# Designing a nanobody against a Limimaricola acyl-CoA thioesterase

Target, acyl-CoA thioesterase from Limimaricola (possibly a single domain): MSGAVEMKLDPQAQAEKRTQEMWDEDTASKAMGMELLEVGPGTAVMRMRVREDMVNGHGTLHGGLTFAFADSVFAFAANSYDYQAVGVQCDIVYHAPGRLGDVLIGTGTEVTRAGRSGLYDVAVRREDGTLIASFRGNSRIVTPRAK

Starting nanobody (VHH): QVQLQESGGGLVQAGGSLRLSCAASERTASIAAVGWFRQGPGKEREFAAAISYGGRNTYYADSVKGRFTISRDNDKNTVYLQMNSLKPDDTAVYYCAAAGSFSPRGVRPQGEYNYWGQGTQVTVSS

Modelled complex:
């Protein structure tokens, strides 16, 4: 018997439960064709194909859609615990253009948590490893689920 | 379209080990998770193990936990199932399956898997 109370979830199970709860209601991420690939405590990995309706006339992915993709990855990573968290400040640096037909991989990792605040990095890469964007999000816990 | 090919099945004595392989034609375009299912004589197909896209998340049926280990070689586009301490009850056709999306629930119903291999026979003799 572990040191955890029998009714409490282990950290991985907790992340999976919270992610499923959020994913079931996440119409925006689904509408953009985002897909979950991995989830864990403070981490999330997602995928998105760049579609024809996401690019300008030169085949370049709209930077706002790159931000939206990174923001979703951040949201799942930040909400992988037994509480509700929202983004309060986010920034992005664009390193290379996404292009029509690219498959983007977003990897969210927790940098730190302190009190009700969290800091998360999201790297957005093409499948060939090219870094498209670097995103950093500051989160704040707004509704603790359990103590 | 994703094509899956299992290998590594065979006859082994109880207490022995086997390593199954599942080679996929495509890794990144259509696959979010790979699972192993098995079907024993006269039984329904049941979940054995699954692994996520990058290998971070692994899941096991209670009947195999501690004895089976699922792993992934990203360079070879291959998923492995290491089966140790085999028992006669492990005798089954083992199927590799792939899902185009990840379910955070862990153990996944076989209906969520869109691509299936043809199966490889594992027979554990006493």
């Amino acid at each position: 018997m572990s040191g955890a109370v029998e009714m409490k979830l282990d950290p991985q199970a907790q992340a999976e439960k919270r992610t499923q709860e959020m994913w079931d209601e996440d119409t925006a991420s689904k509408a953009m064709g985002m897909e979950l690939l991995e989830v864990g405590p403070g981490t999330a990995v997602m995928r998105m194909r760049v579609r024809e309706d996401m690019v300008n006339g030169h085949g370049t992915l709209h930077g706002g859609l790159t931000f939206a993709f990174a923001d979703s990855v951040f949201a799942f990573a930040a909400n992988s615990y037994d509480y509700q968290a929202v983004g309060v400040q986010c920034d992005i640096v664009y390193h290379a253009p996404g292009r029509l037909g690219d498959v983007l991989i977003g990897t969210g990792t927790e940098v730190t948590r302190a009190g009700r605040s969290g800091l998360y990095d999201v790297a957005v890469r093409r499948e060939d490893g090219t870094l498209i964007a670097s995103f950093r999000g500051n989160s704040r816990i707004v509704t603790p689920r359990a103590k | 379209q994703v094509q899956l090919q299992e290998s590594g099945g065979g006859l082994v004595q109880a207490g022995g080990s086997l390593r199954l392989s599942c080679a996929a034609s495509e890794r990144t375009a259509s696959i979010a998770a790979v699972g192993w299912f098995r079907q024993g004589p006269g039984k329904e197909r049941e979940f054995a193990a699954a692994i996520s896209y990058g290998g971070r998340n692994t899941y096991y049926a209670d009947s195999v936990k501690g004895r089976f280990t699922i792993s992934r070689d990203n360079d070879k586009n291959t998923v492995y199932l290491q089966m140790n301490s085999l028992k006669p009850d492990d005798t089954a056709v083992y199927y590799c399956a792939a899902a185009g999306s990840f379910s955070p629930r862990g153990v996944r119903p076989q209906g969520e898997y869109n691509y299936w291999g043809q199966g490889t026979q594992v027979t554990v003799s006493s």

The site on the target combines a strand surface (E35 to V39, T43, V45, R47 and I105), helical residues (Q12, E16, Q20, W23 and D24) and the loop residue E127. Numbering runs sequentially along each chain, without an antibody scheme.

At the start, the nanobody's CDR1 backbone hydrogen-bonds to target R47, while CDR2 gathers around target E38 and reaches target E16. In CDR3, F102 lies against target L36, L37 and V39, and P104 rests on the helix.

All structures and binding effects described here are computed, and none has been measured. Each candidate is made from, and compared with, the best design so far, called the working design.

## 1. G100R

G100R, in CDR3, is predicted to strengthen binding. The hydrogen bond to target R47 runs through the binder's backbone both before and after, so no new contact explains the gain. Replacing a flexible glycine may help the loop hold its shape. The mutation is carried forward.

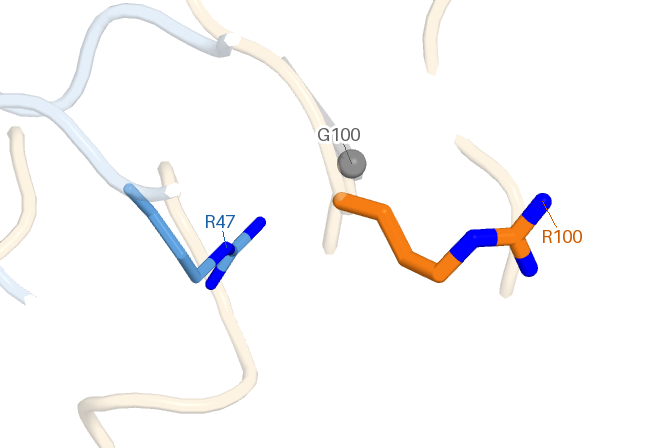
G100R beside target R47, with the old side chain in gray, the new one in orange and target residues in blue. Here and below, any dashes link polar atoms that lie close in one sampled model; the text follows the consensus of the predictions, so the two can differ.

## 2. G54L

With G54L in CDR2, the modelled interface improves. Leucine keeps glycine's backbone hydrogen bond to target E38 and adds side-chain contact with target E38 and V45. Covering valine and the nonpolar stem of glutamate plausibly outweighs the hydrogen bonds that binder R56 and N57 give up. L54 joins the working design.

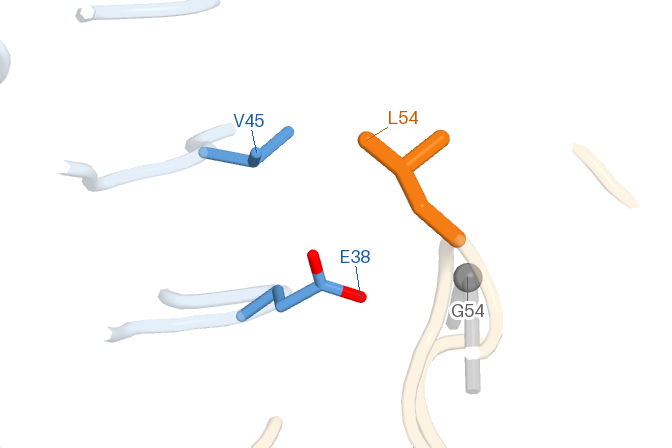
G54L with target E38 and V45.

## 3. P109I

The CDR3 mutation P109I ranks higher. Neither residue holds a lasting contact with the target, so the effect is probably indirect, perhaps through loop shape. Binder R56 and N57 recover hydrogen bonds to target E38 and V39, and the backbone of binder R105 bonds to target Q20, although some nonpolar contact with target L37 and V45 is lost. I109 is kept.

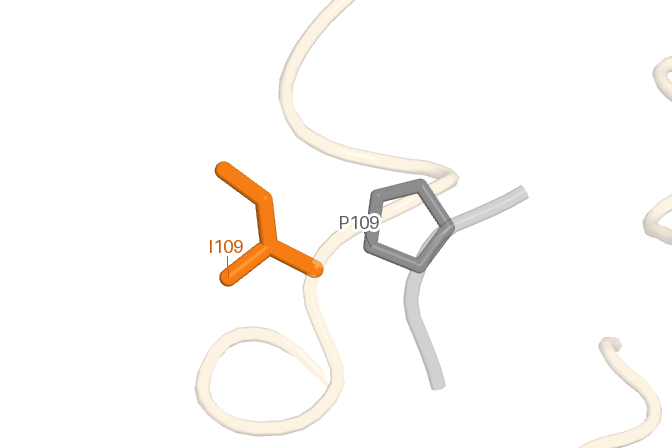
P109I, with no target residue near enough to draw.

## 4. A32Y

A32Y, in CDR1, is predicted to weaken binding greatly. Alanine sits at the edge of contact with target L36, L37 and R47, whereas tyrosine only grazes R47. Backbone hydrogen bonds from binder A29 to target R47 and from binder G55 to target E38 disappear. The ring may be too bulky to let the loops settle, and A32 stays.

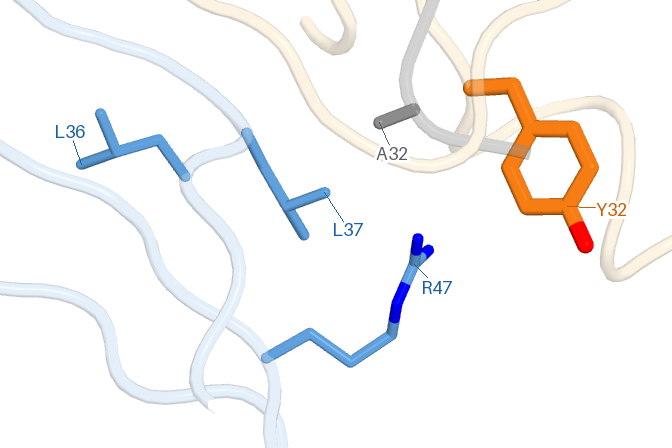
A32Y with target L36, L37 and R47.

## 5. L54P

The candidate carrying L54P ranks far lower. Proline touches target L37 and E38, but the backbone hydrogen bond to E38 is gone, as expected for a residue without an amide hydrogen. Binder S52 and G55 also lose their bonds to that glutamate, suggesting a disturbance across the CDR2 turn. The working design keeps L54.

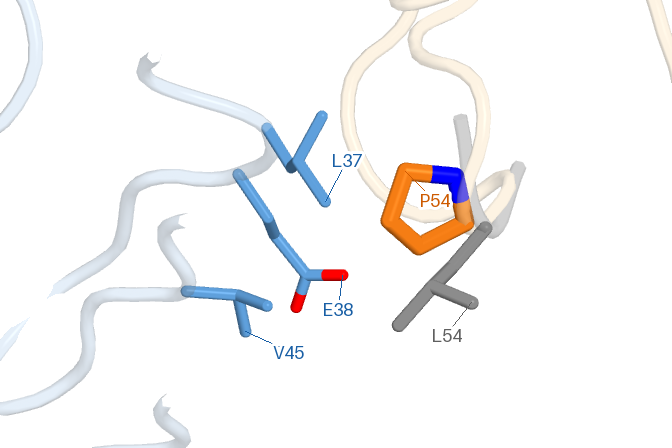
L54P with target L37, E38 and V45.

## 6. N57R

N57R, in CDR2, is predicted to bind more weakly. Asparagine hydrogen-bonds to the backbone of target V39, while arginine instead lies along target Q12 and forms a salt bridge with target E16. Binder G55 and R56 lose their backbone bonds to target E38. The new charge pair apparently fails to repay the looser hold on the strand, and N57 remains.

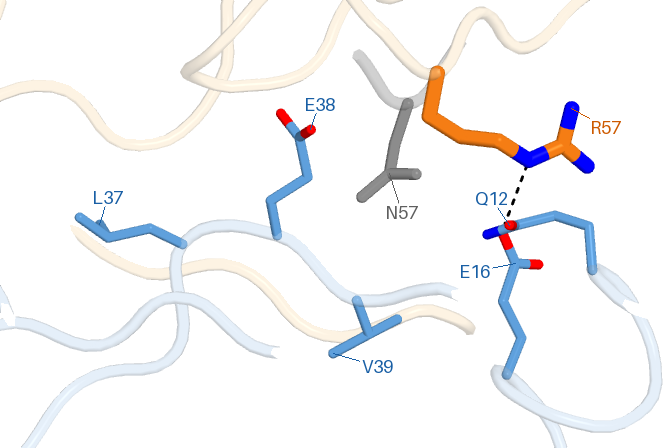
N57R with target Q12, E16, L37, E38 and V39.

## 7. R100H

R100H leaves predicted binding about the same. Histidine preserves the backbone hydrogen bond to target R47, and binder F102 gains contact with target E38. Arginine's length and charge therefore seem unnecessary here. With no clear gain, the working design retains R100.

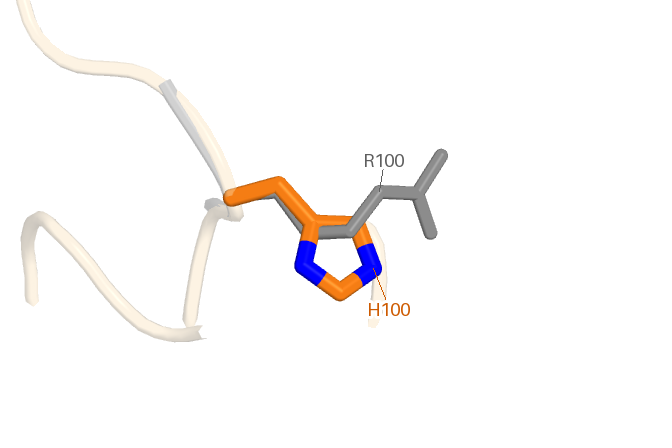
R100H, with no target residue drawn.

## 8. R27M + R56E + R100N + S103I

When R27M + R56E + R100N + S103I are introduced across the three CDRs, the modelled interface deteriorates sharply. M27 gives up a salt bridge with target E127, and E56 places a negative charge beside target E38, which arginine had contacted. I103 trades a hydrogen bond to target Q20 for contact with target W23, while N100 keeps the backbone bond to target R47.

Charge repulsion and the lost salt bridge are plausible causes, but the effects cannot be separated. None of these mutations is kept.

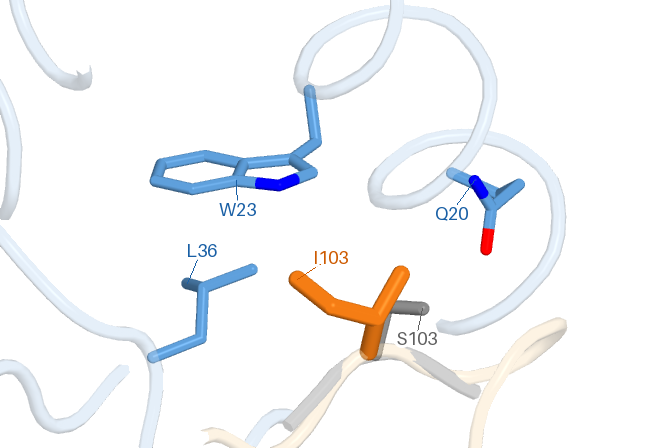
S103I with target Q20, W23 and L36.

## 9. S103R

S103R, in CDR3, ranks lower. Serine hydrogen-bonds to target Q20, whereas arginine merely brushes target Q20 and W23. Backbone bonds from binder I31 to target R47 and from binder G55 to target E38 are also lost, though others form. A short polar side chain seems better matched to this spot beside the helix, and S103 stays.

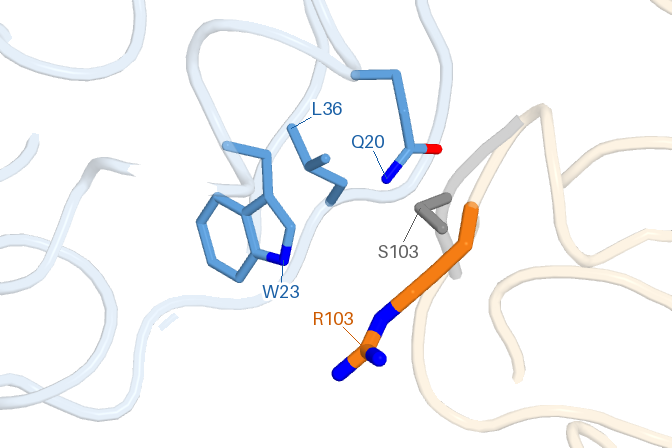
S103R with target Q20, W23 and L36.

## 10. I31L + A33V + A99M + F102L

Together, I31L + A33V in CDR1 and A99M + F102L in CDR3 are predicted to strengthen binding. Where F102 touches target L36 and L37 in the working design, L102 also reaches target E38 and V39 and forms a backbone-to-backbone hydrogen bond with L36. Position 31 loses its backbone bond to target R47, but binder S30 gains one. Positions 33 and 99 have no persistent target contact before or after.

Nearby, binder A32 settles against target L37, and binder Y53 forms a backbone bond to target E38 as G55 and R56 lose theirs. Leucine may fit the strand better than phenylalanine, but no single mutation can be credited. All four are carried forward.

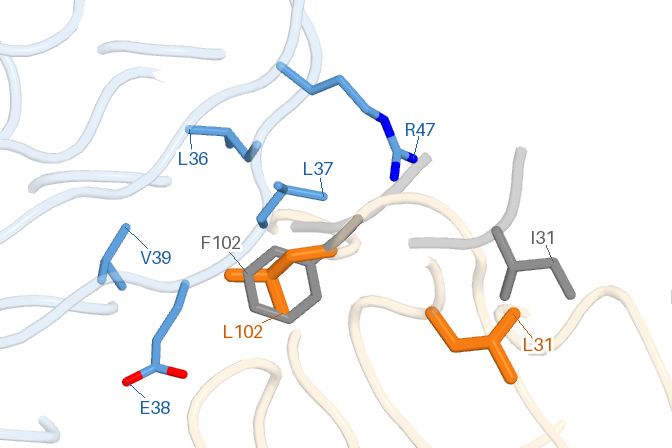
F102L and I31L with target L36 to V39 and R47.

## 11. A32W

A32W is predicted to bind far more weakly. Alanine's methyl group now rests against target L37, but tryptophan lies against target R47 instead, and binder S30 loses its backbone bond to that arginine. Together with the tyrosine result, this suggests too little room for an aromatic ring. A32 is retained.

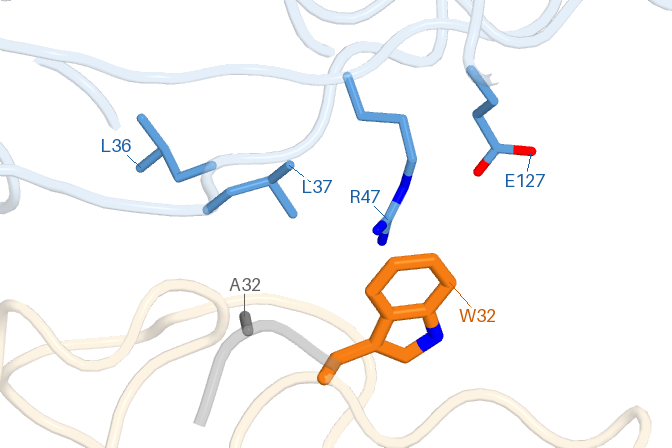
A32W with target L36, L37, R47 and E127.

## 12. Y53F + G55I + R56H + Y59R

The CDR2 combination Y53F + G55I + R56H + Y59R ranks far lower. No reliable bound arrangement emerges, so its new contacts are unknown. In the working design, Y53 covers target L37 and V45, G55 skirts target E38, R56 forms a salt bridge with E38, and Y59 hydrogen-bonds to target E16. Altering these supports together may simply remove too much, and the set is discarded.

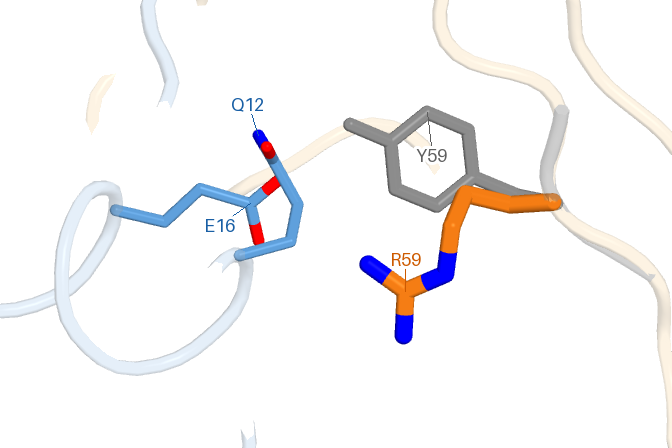
Y59R with target Q12 and E16, shown with the variant laid onto the earlier design's pose.

## 13. L54P

In the current working design, L54P again causes a large predicted weakening of binding. Proline loses the backbone hydrogen bond to target E38 and only grazes target E38 and V45. Binder Y53 also loses its bond to E38 and its contact with V45. New backbone bonds from binder R56 and N57 to E38 apparently cannot compensate, so L54 stays.

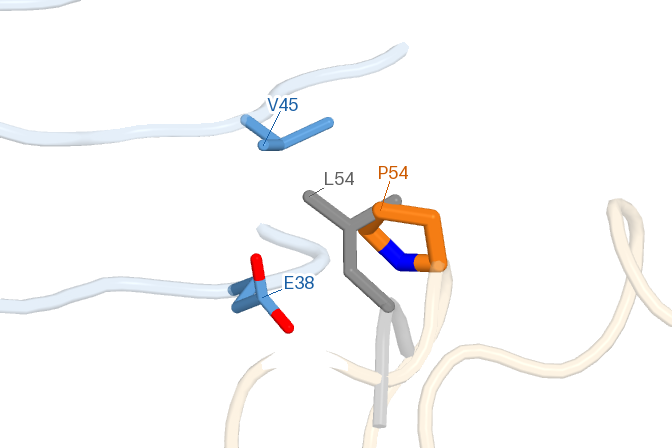
L54P with target E38 and V45.

## 14. N57L + Y59R + L102V + P104L

With N57L + Y59R + L102V + P104L, the modelled interface deteriorates. L57 touches target Q12 as asparagine does, but R59 loses tyrosine's hydrogen bond and close contact with target E16 and forms no salt bridge. The shorter V102 keeps the backbone bond to target L36 yet no longer reaches target E38 and V39. L104 contacts target T19 and Q20 in place of Q20 and W23.

The losses at binder positions 59 and 102 are reasonable suspects, though neither is isolated. The working design is unchanged.

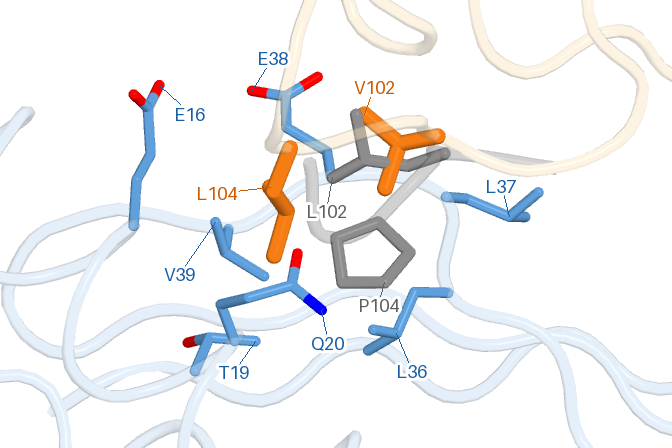
L102V and P104L with target E16, T19, Q20 and L36 to V39.

## 15. R100S

R100S makes essentially no difference to predicted binding. Serine keeps the backbone hydrogen bond to target R47, as arginine and histidine do. That three such different residues perform alike supports the idea that the original gain comes from replacing glycine. R100 remains in place.

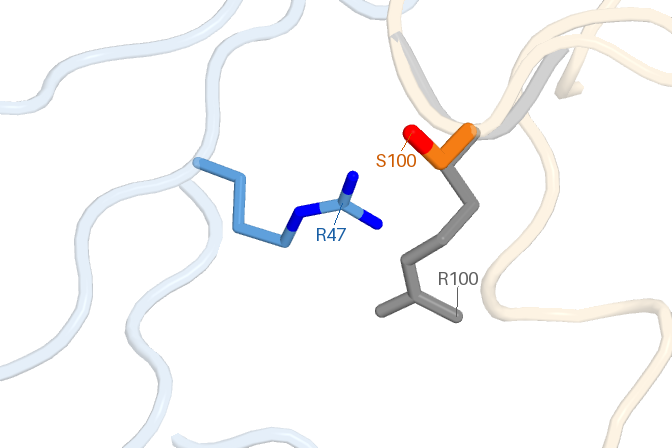
R100S with target R47.

## 16. Y53H + G55N + Y59N + P104L

Y53H + G55N + Y59N + P104L is predicted to bind much more weakly. H53 preserves tyrosine's contacts with target L37 and V45 and its backbone bond to target E38. N55 loses glycine's marginal contact with E38, and the short N59 no longer engages target E16. L104 again exchanges target W23 for T19.

A poorer hold on the helix may be responsible, or the CDR2 turn may need glycine's flexibility. The combination cannot distinguish these explanations and is not kept.

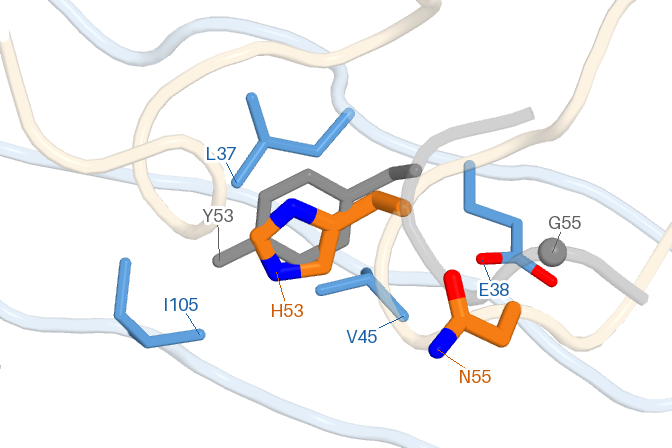
Y53H and G55N with target L37, E38, V45 and I105.

## 17. L54W

L54W ranks lower. Tryptophan retains the backbone hydrogen bond to target E38, but its side chain lies against target V45 rather than E38. The smaller leucine appears to fit the glutamate's stem better. The penalty is milder than with proline, which also sacrifices the hydrogen bond, and L54 is retained.

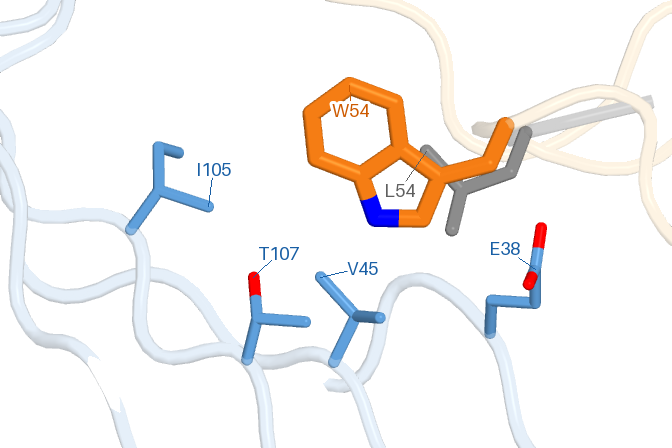
L54W with target E38, V45, I105 and T107.

## The final design

The best design is candidate 10, carrying I31L + A33V + G54L + A99M + G100R + F102L + P109I. It is predicted to bind far more tightly than the starting nanobody, and its interface is modelled with confidence.

Final sequence: QVQLQESGGGLVQAGGSLRLSCAASERTASLAVVGWFRQGPGKEREFAAAISYLGRNTYYADSVKGRFTISRDNDKNTVYLQMNSLKPDDTAVYYCAAMRSLSPRGVRIQGEYNYWGQGTQVTVSS

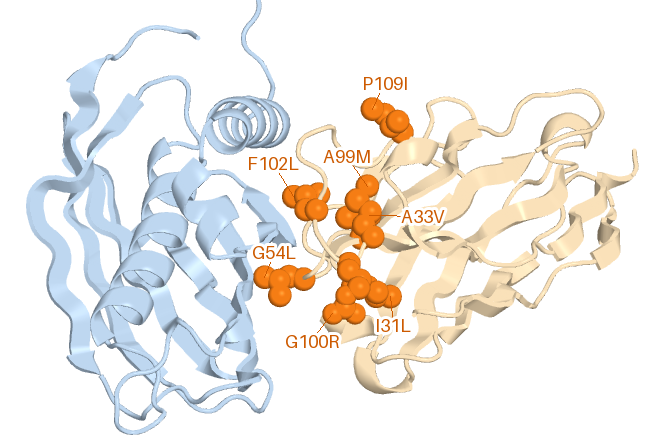
The whole final complex, with the target in pale blue, the binder in pale orange and side chains that differ from the start as orange spheres.

## What this target wants from a binder

The predictions favor a binder that grips the target strand from E35 to V39 with backbone hydrogen bonds and moderately sized nonpolar side chains. Target E38 is the hub, hydrogen-bonded by binder S52 and the backbones of Y53 and L54, and paired with positively charged R56. Binder Y53 covers target L37 and V45, L102 spans target L36 to V39, and S101 hydrogen-bonds to target E35.

Target R47 is held through the binder backbone at positions 30 and 100, and arginine, histidine and serine serve about equally at 100. Along the helix, the favored design places N57 against target Q12, Y59 against E16, and P104 against Q20 and W23, although the evidence for Y59 and P104 comes only from combined mutations. Position 32 favors small alanine, 54 favors leucine, and 103 favors serine. Isoleucine at 109 appears to help indirectly.

The predictions disfavor aromatic bulk at binder position 32, proline or tryptophan at 54, and arginine at 57 or 103. Less certainly, they also argue against a negative charge at binder position 56, beside target E38.